# Editing a nanobody against a bacterial microcompartment domain-containing protein

The surface that the nanobody covered on its target, a bacterial microcompartment domain-containing protein, comprised two helices, nearby loops and a short piece of strand. Several alanines lay there among charged and polar side chains.

Target sequence: MNRTTPGVSLRLVKRPSKGFWAILENRRVTSTHFEEYKNPPDAVGLIQGTVAAILAASDIAEKAAAVQVAEIRGVCPTHMTLIAVYGDTSAVEAALQAVQNQLCDTVFSDLA

Starting nanobody sequence: EVQLVESGGGLVQPGGSLTLSCAASGFTSNYLFDAWYRQAPGKKRELVAAITRDGFIYYMDSVKGRFTISRDNAKNSVYLQMNSLRAEDTAVYYCARKLSSDPYDLSWGQGTLVTVSS

All complexes were modelled and all outcomes predicted from them, not measured. Residues are numbered sequentially along each chain, without an antibody numbering scheme. Each step edited the parent sequence, meaning the best binder design up to that point, and was compared with it.

## Tyr104 to Val

Tyr104, in the binder's CDR3 loop, lay against target His33 and Gln68 and hydrogen-bonded to the His33 backbone. Introducing Val kept the predicted affinity about the same, and the parent sequence was retained. Val104 only grazed target Gln68, which suggested that the tyrosine's contacts had contributed little.

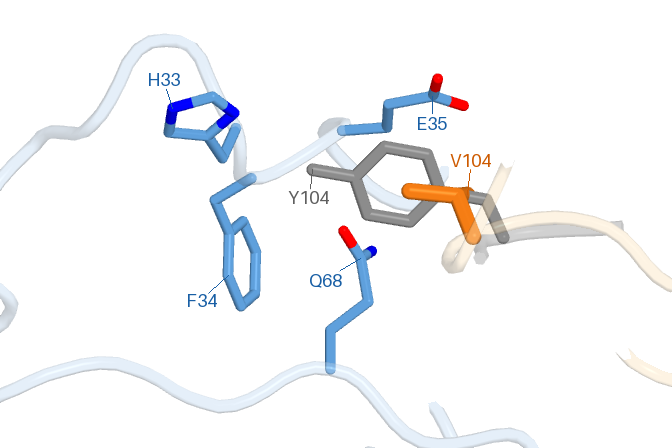
Tyr104 to Val, with the old side chain in gray, the new one in orange, and target His33, Phe34, Glu35 and Gln68 in blue. The close-ups each come from a single predicted structure, whose polar contacts are dashed; a bond that most other predictions lack is treated as absent in the text.

## Leu106 to Asp

Leu106 of CDR3 rested on Ala66 in a target loop. With Asp in its place, predicted binding fell sharply. The variant could not be placed reliably on the target, perhaps because a carboxylate gives up favorable contact with water and gains little from an alanine methyl group.

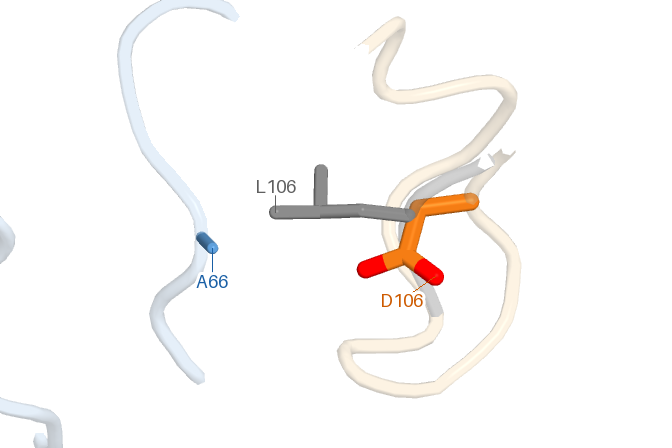
Leu106 to Asp beside target Ala66, with the variant laid onto the parent's pose.

## Phe33 to Leu, Tyr58 to Phe and Tyr104 to Ser

Leu replaced Phe33 of CDR1, which touched target Ala64 and Ala65. Phe replaced Tyr58 of CDR2, which lay along target Glu93, Ala94 and Gln97 and hydrogen-bonded to Glu93, and Ser replaced Tyr104 beside target His33 and Gln68. The modelled interface after these edits was plausibly far less stable. No dependable pose emerged, and the loss could not be assigned to any one edit.

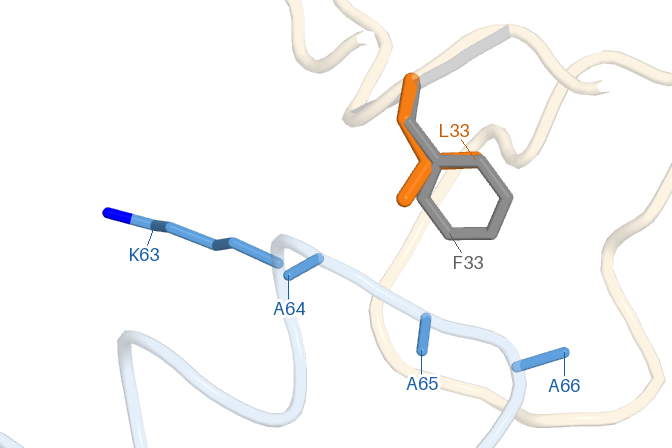
Phe33 to Leu, superimposed on the parent's pose near target Lys63 through Ala66.

## Leu32 to Phe

Leu32 of CDR1 leaned on Lys63 in a target helix. Introducing Phe raised the predicted affinity, and the variant became the parent sequence. Phe32 reached target Glu62 as well as Lys63, and its broad ring probably covered more of their hydrocarbon stems. In CDR3, Pro103 gained contact with target Ala66, Val67 and Gln68 while Leu106 drew away from Ala66, so part of the benefit may have been indirect.

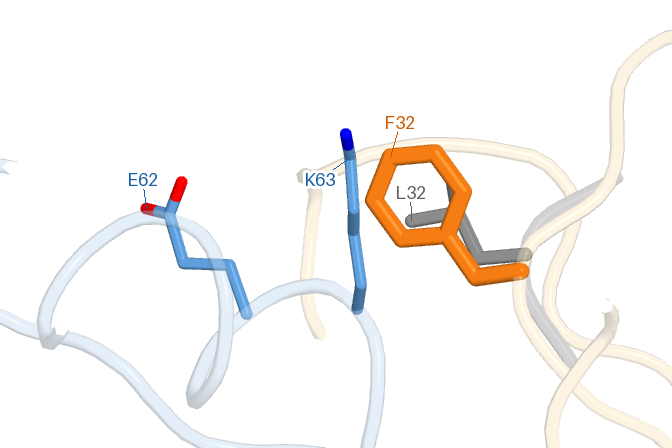
Leu32 to Phe beside target Glu62 and Lys63.

## Phe33 to Tyr

Binder Phe33 sat against target Ala64 and Ala65, where a helix gave way to a loop. With Tyr in place, predicted binding fell steeply. Tyr33 kept both contacts and added a hydrogen bond to the target's Ala66 backbone, so the contacts alone did not explain the loss. Accommodating the hydroxyl may have cost more than the bond returned.

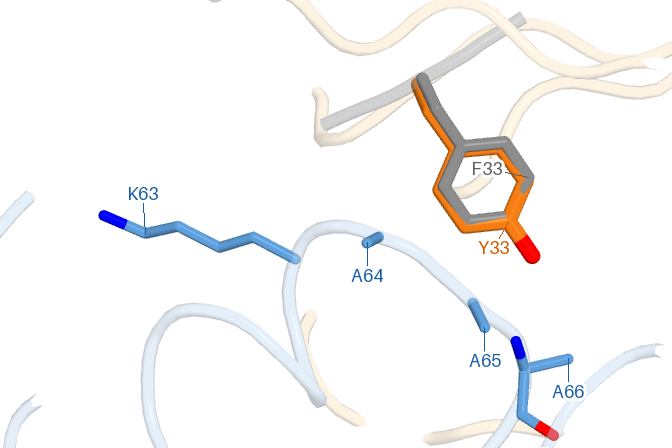
Phe33 to Tyr with target Lys63, Ala64, Ala65 and Ala66.

## Lys98 to Leu

Lys98 of CDR3 hydrogen-bonded to the target backbone at Glu62 and Ala65. The modelled interface after its change to Leu was plausibly much less stable. The binder's position became uncertain, probably because a leucine side chain cannot donate hydrogen bonds to backbone carbonyls as a lysine can.

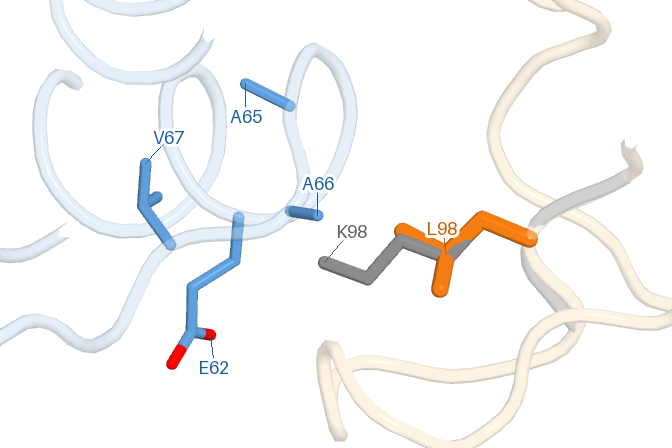
Lys98 to Leu, overlaid on the parent's pose with target Glu62, Ala65, Ala66 and Val67.

## Phe33 to Ile

This edit exchanged the binder's ring over target Ala64 and Ala65 for an aliphatic side chain. Introducing Ile33 greatly lowered the predicted affinity and left no trustworthy pose. Both residues are hydrophobic, so the likelier difficulty was shape, as isoleucine branches close to the backbone.

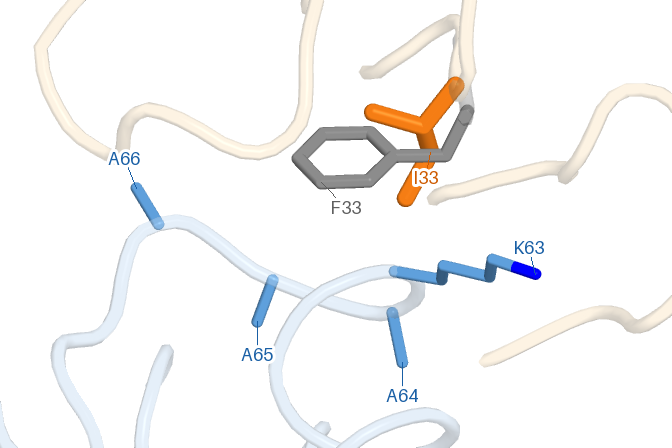
Phe33 to Ile near target Lys63 through Ala66.

## Phe32 to Asp, Lys98 to Tyr and Pro103 to Val

In the parent sequence, Phe32 covered target Glu62 and Lys63, Lys98 bonded to the nearby target backbone, and Pro103 met target Ala66 through Gln68. With Asp32, Tyr98 and Val103 in place, predicted binding dropped heavily. New contacts could not be established. Losing the lysine was a plausible contributor, given the Leu98 result, although the edits were not separated.

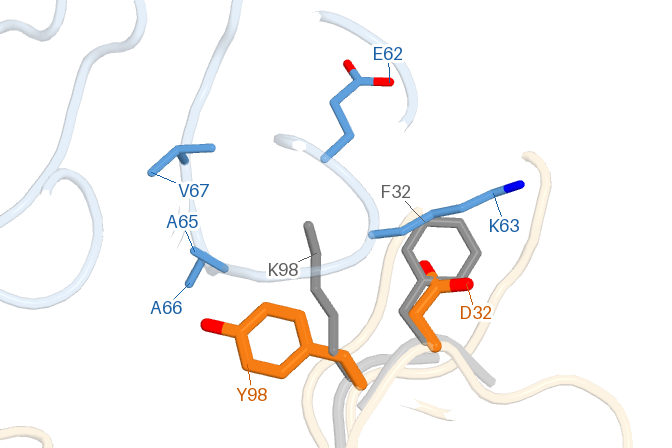
Lys98 to Tyr and Phe32 to Asp, laid onto the parent's pose beside target Glu62, Lys63 and Ala65 through Val67.

## Thr52 to Val, Phe56 to Val and Lys98 to Arg

In CDR2, Thr52 touched target Ala64, and Phe56 lay on target Gln97, Ala98 and Asn101. Both became Val, while the backbone-binding Lys98 became Arg. The computed interface after these edits was plausibly far less stable, with no settled arrangement. Keeping a positive charge at position 98 was insufficient in this combination, but either valine could also have been responsible.

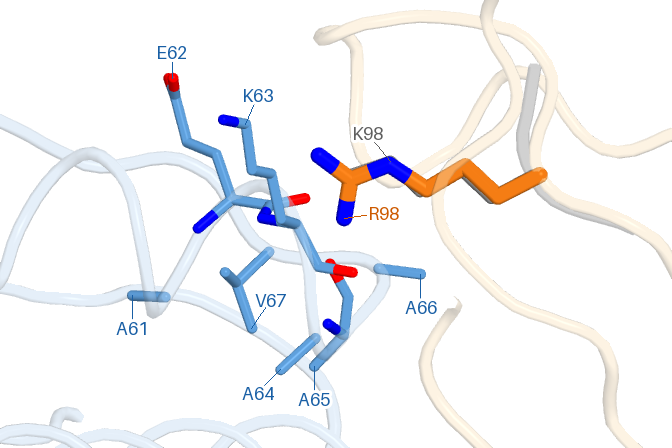
Lys98 to Arg, superimposed on the parent's pose with target Ala61 through Val67.

## Thr52 to Ser, Phe56 to Ser and Tyr104 to Gly

Binder Thr52 met target Ala64, Phe56 lay along the target helix bearing Gln97, and Tyr104 by now only brushed target Glu35. Introducing Ser52, Ser56 and Gly104 lowered the predicted affinity. Ser52 skimmed target Lys63 and Ala64, Ser56 hydrogen-bonded to target Gln102, and Gly104 had no lasting partner. Binder Phe33 and Pro103 gained contacts, but Tyr58 left target Gln97 and Lys98 lost its backbone bonds. The smaller side chains may together have let the binder shift.

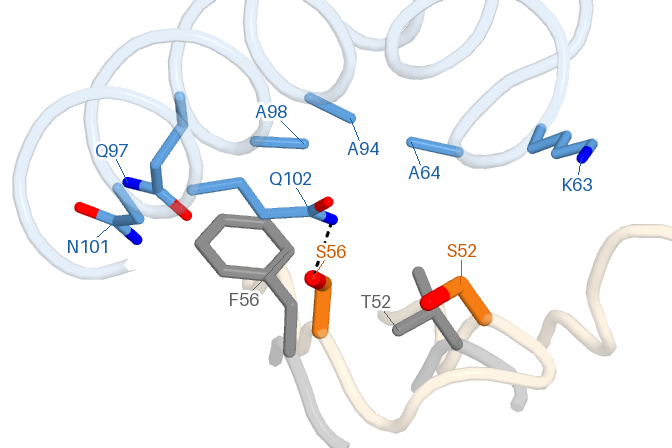
Phe56 to Ser and Thr52 to Ser, with target residues including Lys63, Ala64, Gln97, Asn101 and Gln102.

## Tyr58 to Arg, Ser101 to Tyr and Pro103 to Ser

Binder Tyr58 spanned target Ser90, Glu93, Ala94 and Gln97. In CDR3, Ser101 scarcely reached target Glu62, and Pro103 rested on target Ala66 through Gln68. With Arg58, Tyr101 and Ser103 in place, predicted binding fell markedly. The pose was too uncertain to show whether the arginine paired with target Glu93. Removing two packing rings offered one possible explanation.

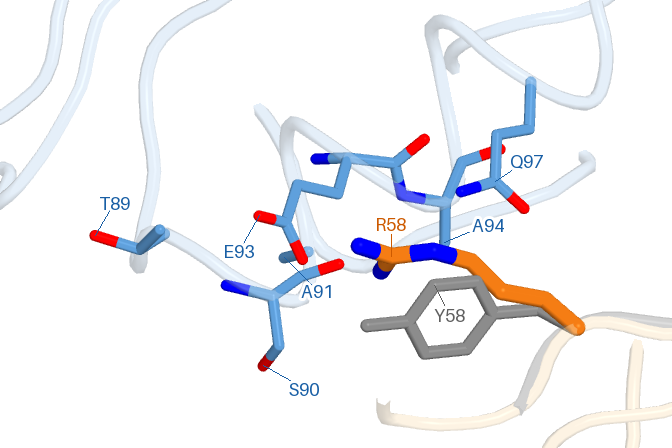
Tyr58 to Arg, overlaid on the parent's pose near target Ser90, Glu93, Ala94 and Gln97.

## Phe32 to Asp, Phe33 to Glu and Tyr58 to Asn

Asp and Glu replaced the CDR1 rings covering target Glu62 through Ala65, and Asn replaced the CDR2 tyrosine on the other target helix. The modelled interface after these edits was plausibly much less stable, and no reliable complex resulted. Lost aromatic packing and added negative charge near target Glu62 could both have contributed.

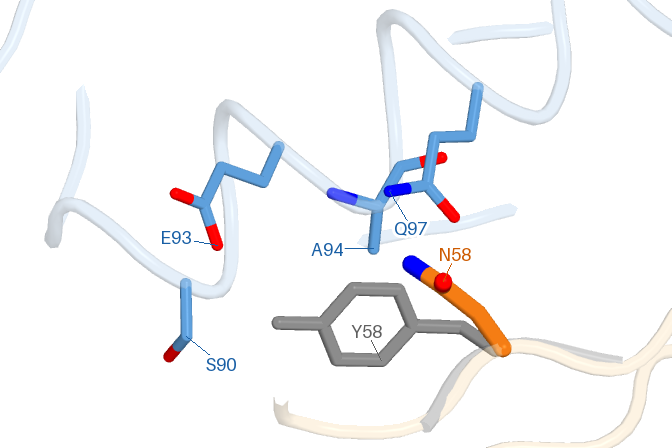
Tyr58 to Asn, laid onto the parent's pose with target Ser90, Glu93, Ala94 and Gln97.

## Phe32 to Leu, Phe33 to Glu and Leu106 to Ile

Binder Phe32 contacted target Glu62 and Lys63, Phe33 contacted target Ala64 and Ala65, and Leu106 lightly touched target Ala66. Introducing Leu32, Glu33 and Ile106 sharply lowered the predicted affinity, leaving the binding geometry unresolved. Leu32 reversed an earlier gain, and a glutamate facing alanines may have added to the penalty.

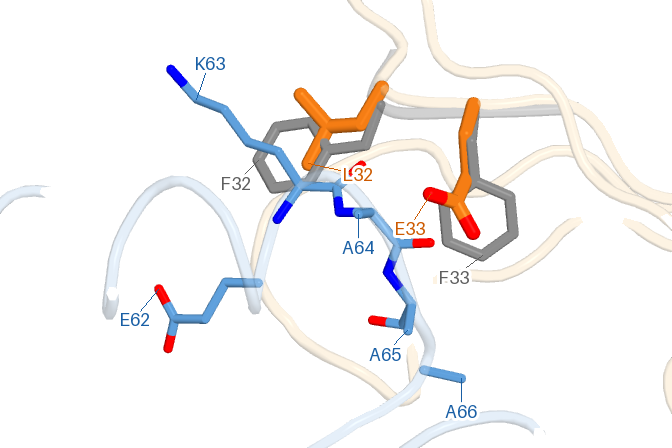
Phe33 to Glu and Phe32 to Leu, superimposed on the parent's pose beside target Glu62 through Ala66.

## Tyr58 to Asn

Binder Tyr58, which hydrogen-bonded to target Glu93 and lay across that helix from Ser90 to Gln97, was edited alone. With Asn in place, predicted binding fell a long way. Asn58 retained only target Ala94 and Gln97, and a new contact between binder Phe56 and target Gln102 did not compensate. The short amide probably covered too little of the helix.

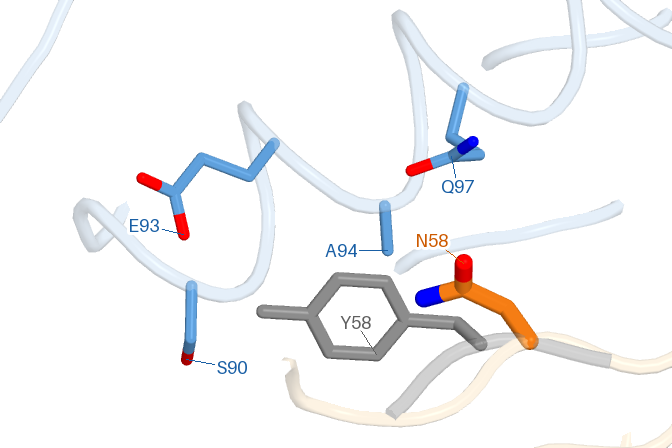
Tyr58 to Asn beside target Ser90, Glu93, Ala94 and Gln97.

## Thr52 to Tyr, Arg53 to Leu and Tyr58 to Phe

Within CDR2, Tyr replaced Thr52 at target Ala64, Leu replaced Arg53, which had no steady partner, and Phe replaced Tyr58 on the target helix around Glu93. The modelled interface after these edits was plausibly more stable, and all three passed into the parent sequence.

Tyr52 both rested on target Ala64 and hydrogen-bonded to its backbone, while Leu53 made no lasting contact. Phe58 kept the tyrosine's packing without the bond to target Glu93, suggesting that the ring mattered more than the hydroxyl. The backbone of framework Leu47 gained a hydrogen bond to target Ser90, whereas binder Phe32 left target Glu62 and binder Lys98 lost its bond to target Ala65. No single edit could be credited.

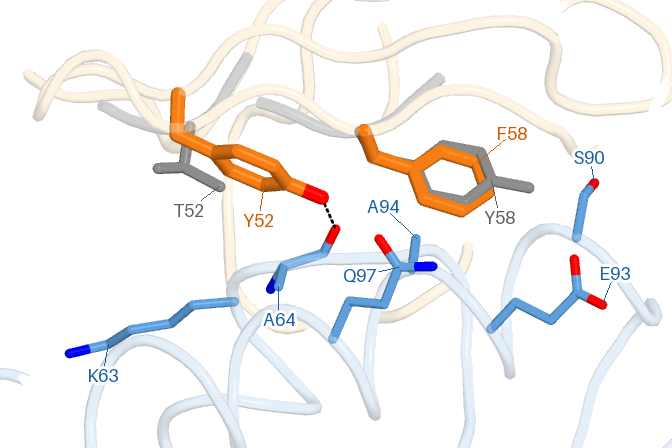
Tyr58 to Phe and Thr52 to Tyr, with target Lys63, Ala64, Ser90, Glu93, Ala94 and Gln97.

## Phe33 to Ala

In the new parent sequence, Phe33 still lay on target Ala64 and Ala65. Introducing Ala left the predicted affinity about level, and the edit was not carried forward. Ala33 made no persistent contact, but binder Lys98 settled against target Lys63 and Ala64. That adjustment, perhaps helped by binder Tyr52, may have made the ring dispensable.

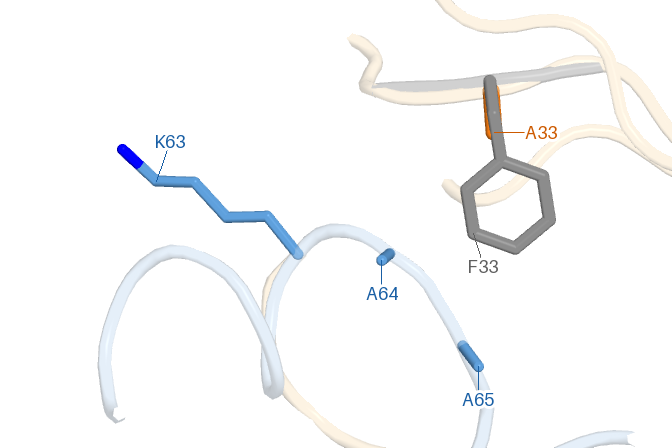
Phe33 to Ala near target Lys63, Ala64 and Ala65.

## Phe33 to Asp

The same binder ring over target Ala64 and Ala65 was next exchanged for a carboxylate. With Asp33 in place, predicted binding fell severely, and no credible pose was found. Since alanine had been tolerated in this parent sequence, the likely cause was placing a charge against a nonpolar patch.

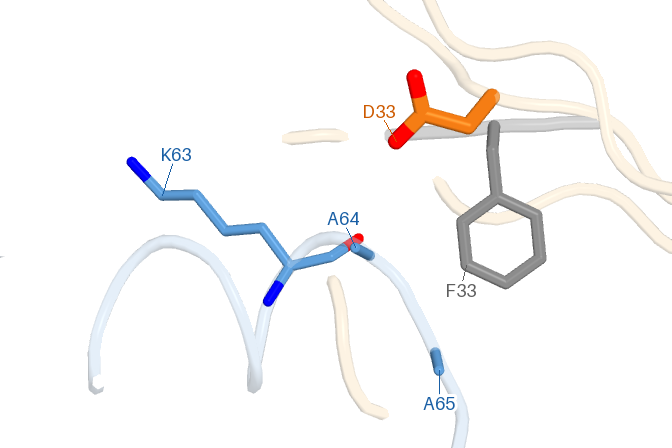
Phe33 to Asp, overlaid on the parent's pose with target Lys63, Ala64 and Ala65.

## Leu106 to Val

Binder Leu106 made only glancing contact with target Ala66. The modelled interface after its change to Val was plausibly less stable. Val106 no longer reached the target consistently. So faint a contact hardly explained the decline, and the leucine may also have supported the shape of CDR3.

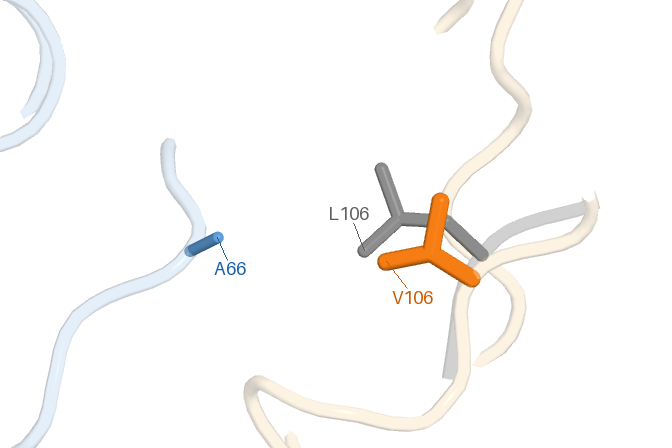
Leu106 to Val beside target Ala66.

## The design carrying Phe32, Tyr52, Leu53 and Phe58

The best design combined Leu32 to Phe, Thr52 to Tyr, Arg53 to Leu and Tyr58 to Phe. It was predicted to bind far better than the starting nanobody, although confidence in its interface was only moderate.

Final sequence: EVQLVESGGGLVQPGGSLTLSCAASGFTSNYFFDAWYRQAPGKKRELVAAIYLDGFIFYMDSVKGRFTISRDNAKNSVYLQMNSLRAEDTAVYYCARKLSSDPYDLSWGQGTLVTVSS

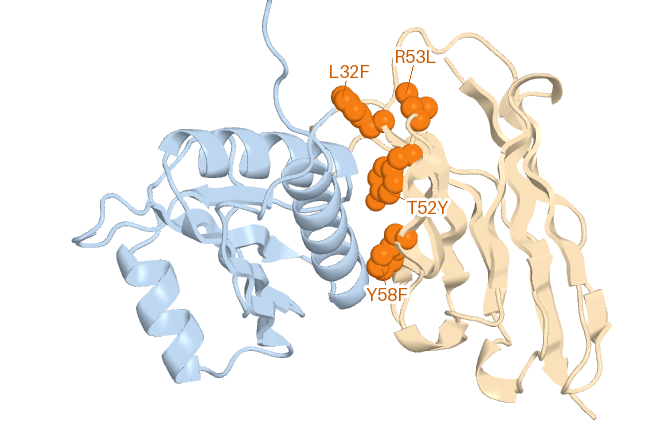
The whole final complex, with the target in pale blue, the binder in pale orange and the side chains that differ from the start as orange spheres.

## What the target asked of a binder

The predictions favored aromatic side chains laid against both target helices: binder Phe32 on Lys63, Tyr52 on Ala64, Phe56 on Gln97 and Asn101, and Phe58 across Ser90, Glu93, Ala94 and Gln97. Support for positions 52 and 56 came only from combined edits. In CDR3 they favored Lys98 as a donor to the target backbone, Leu at 106 and, less certainly, Pro103 against target Val67 and Gln68. In the unedited framework, Lys44 formed salt bridges with target Asp42 and Asp88 and Leu47 held target Ser90, while Asp61 sat near the like charge of target Glu93.

Binder position 104 tolerated Val, and position 33 accepted Phe or, in the final background, Ala. The predictions favored avoiding Asp at 33 or 106, where it faced the target's alanines, as well as Tyr or Ile at 33, a short polar side chain at 58 and the loss of Lys98.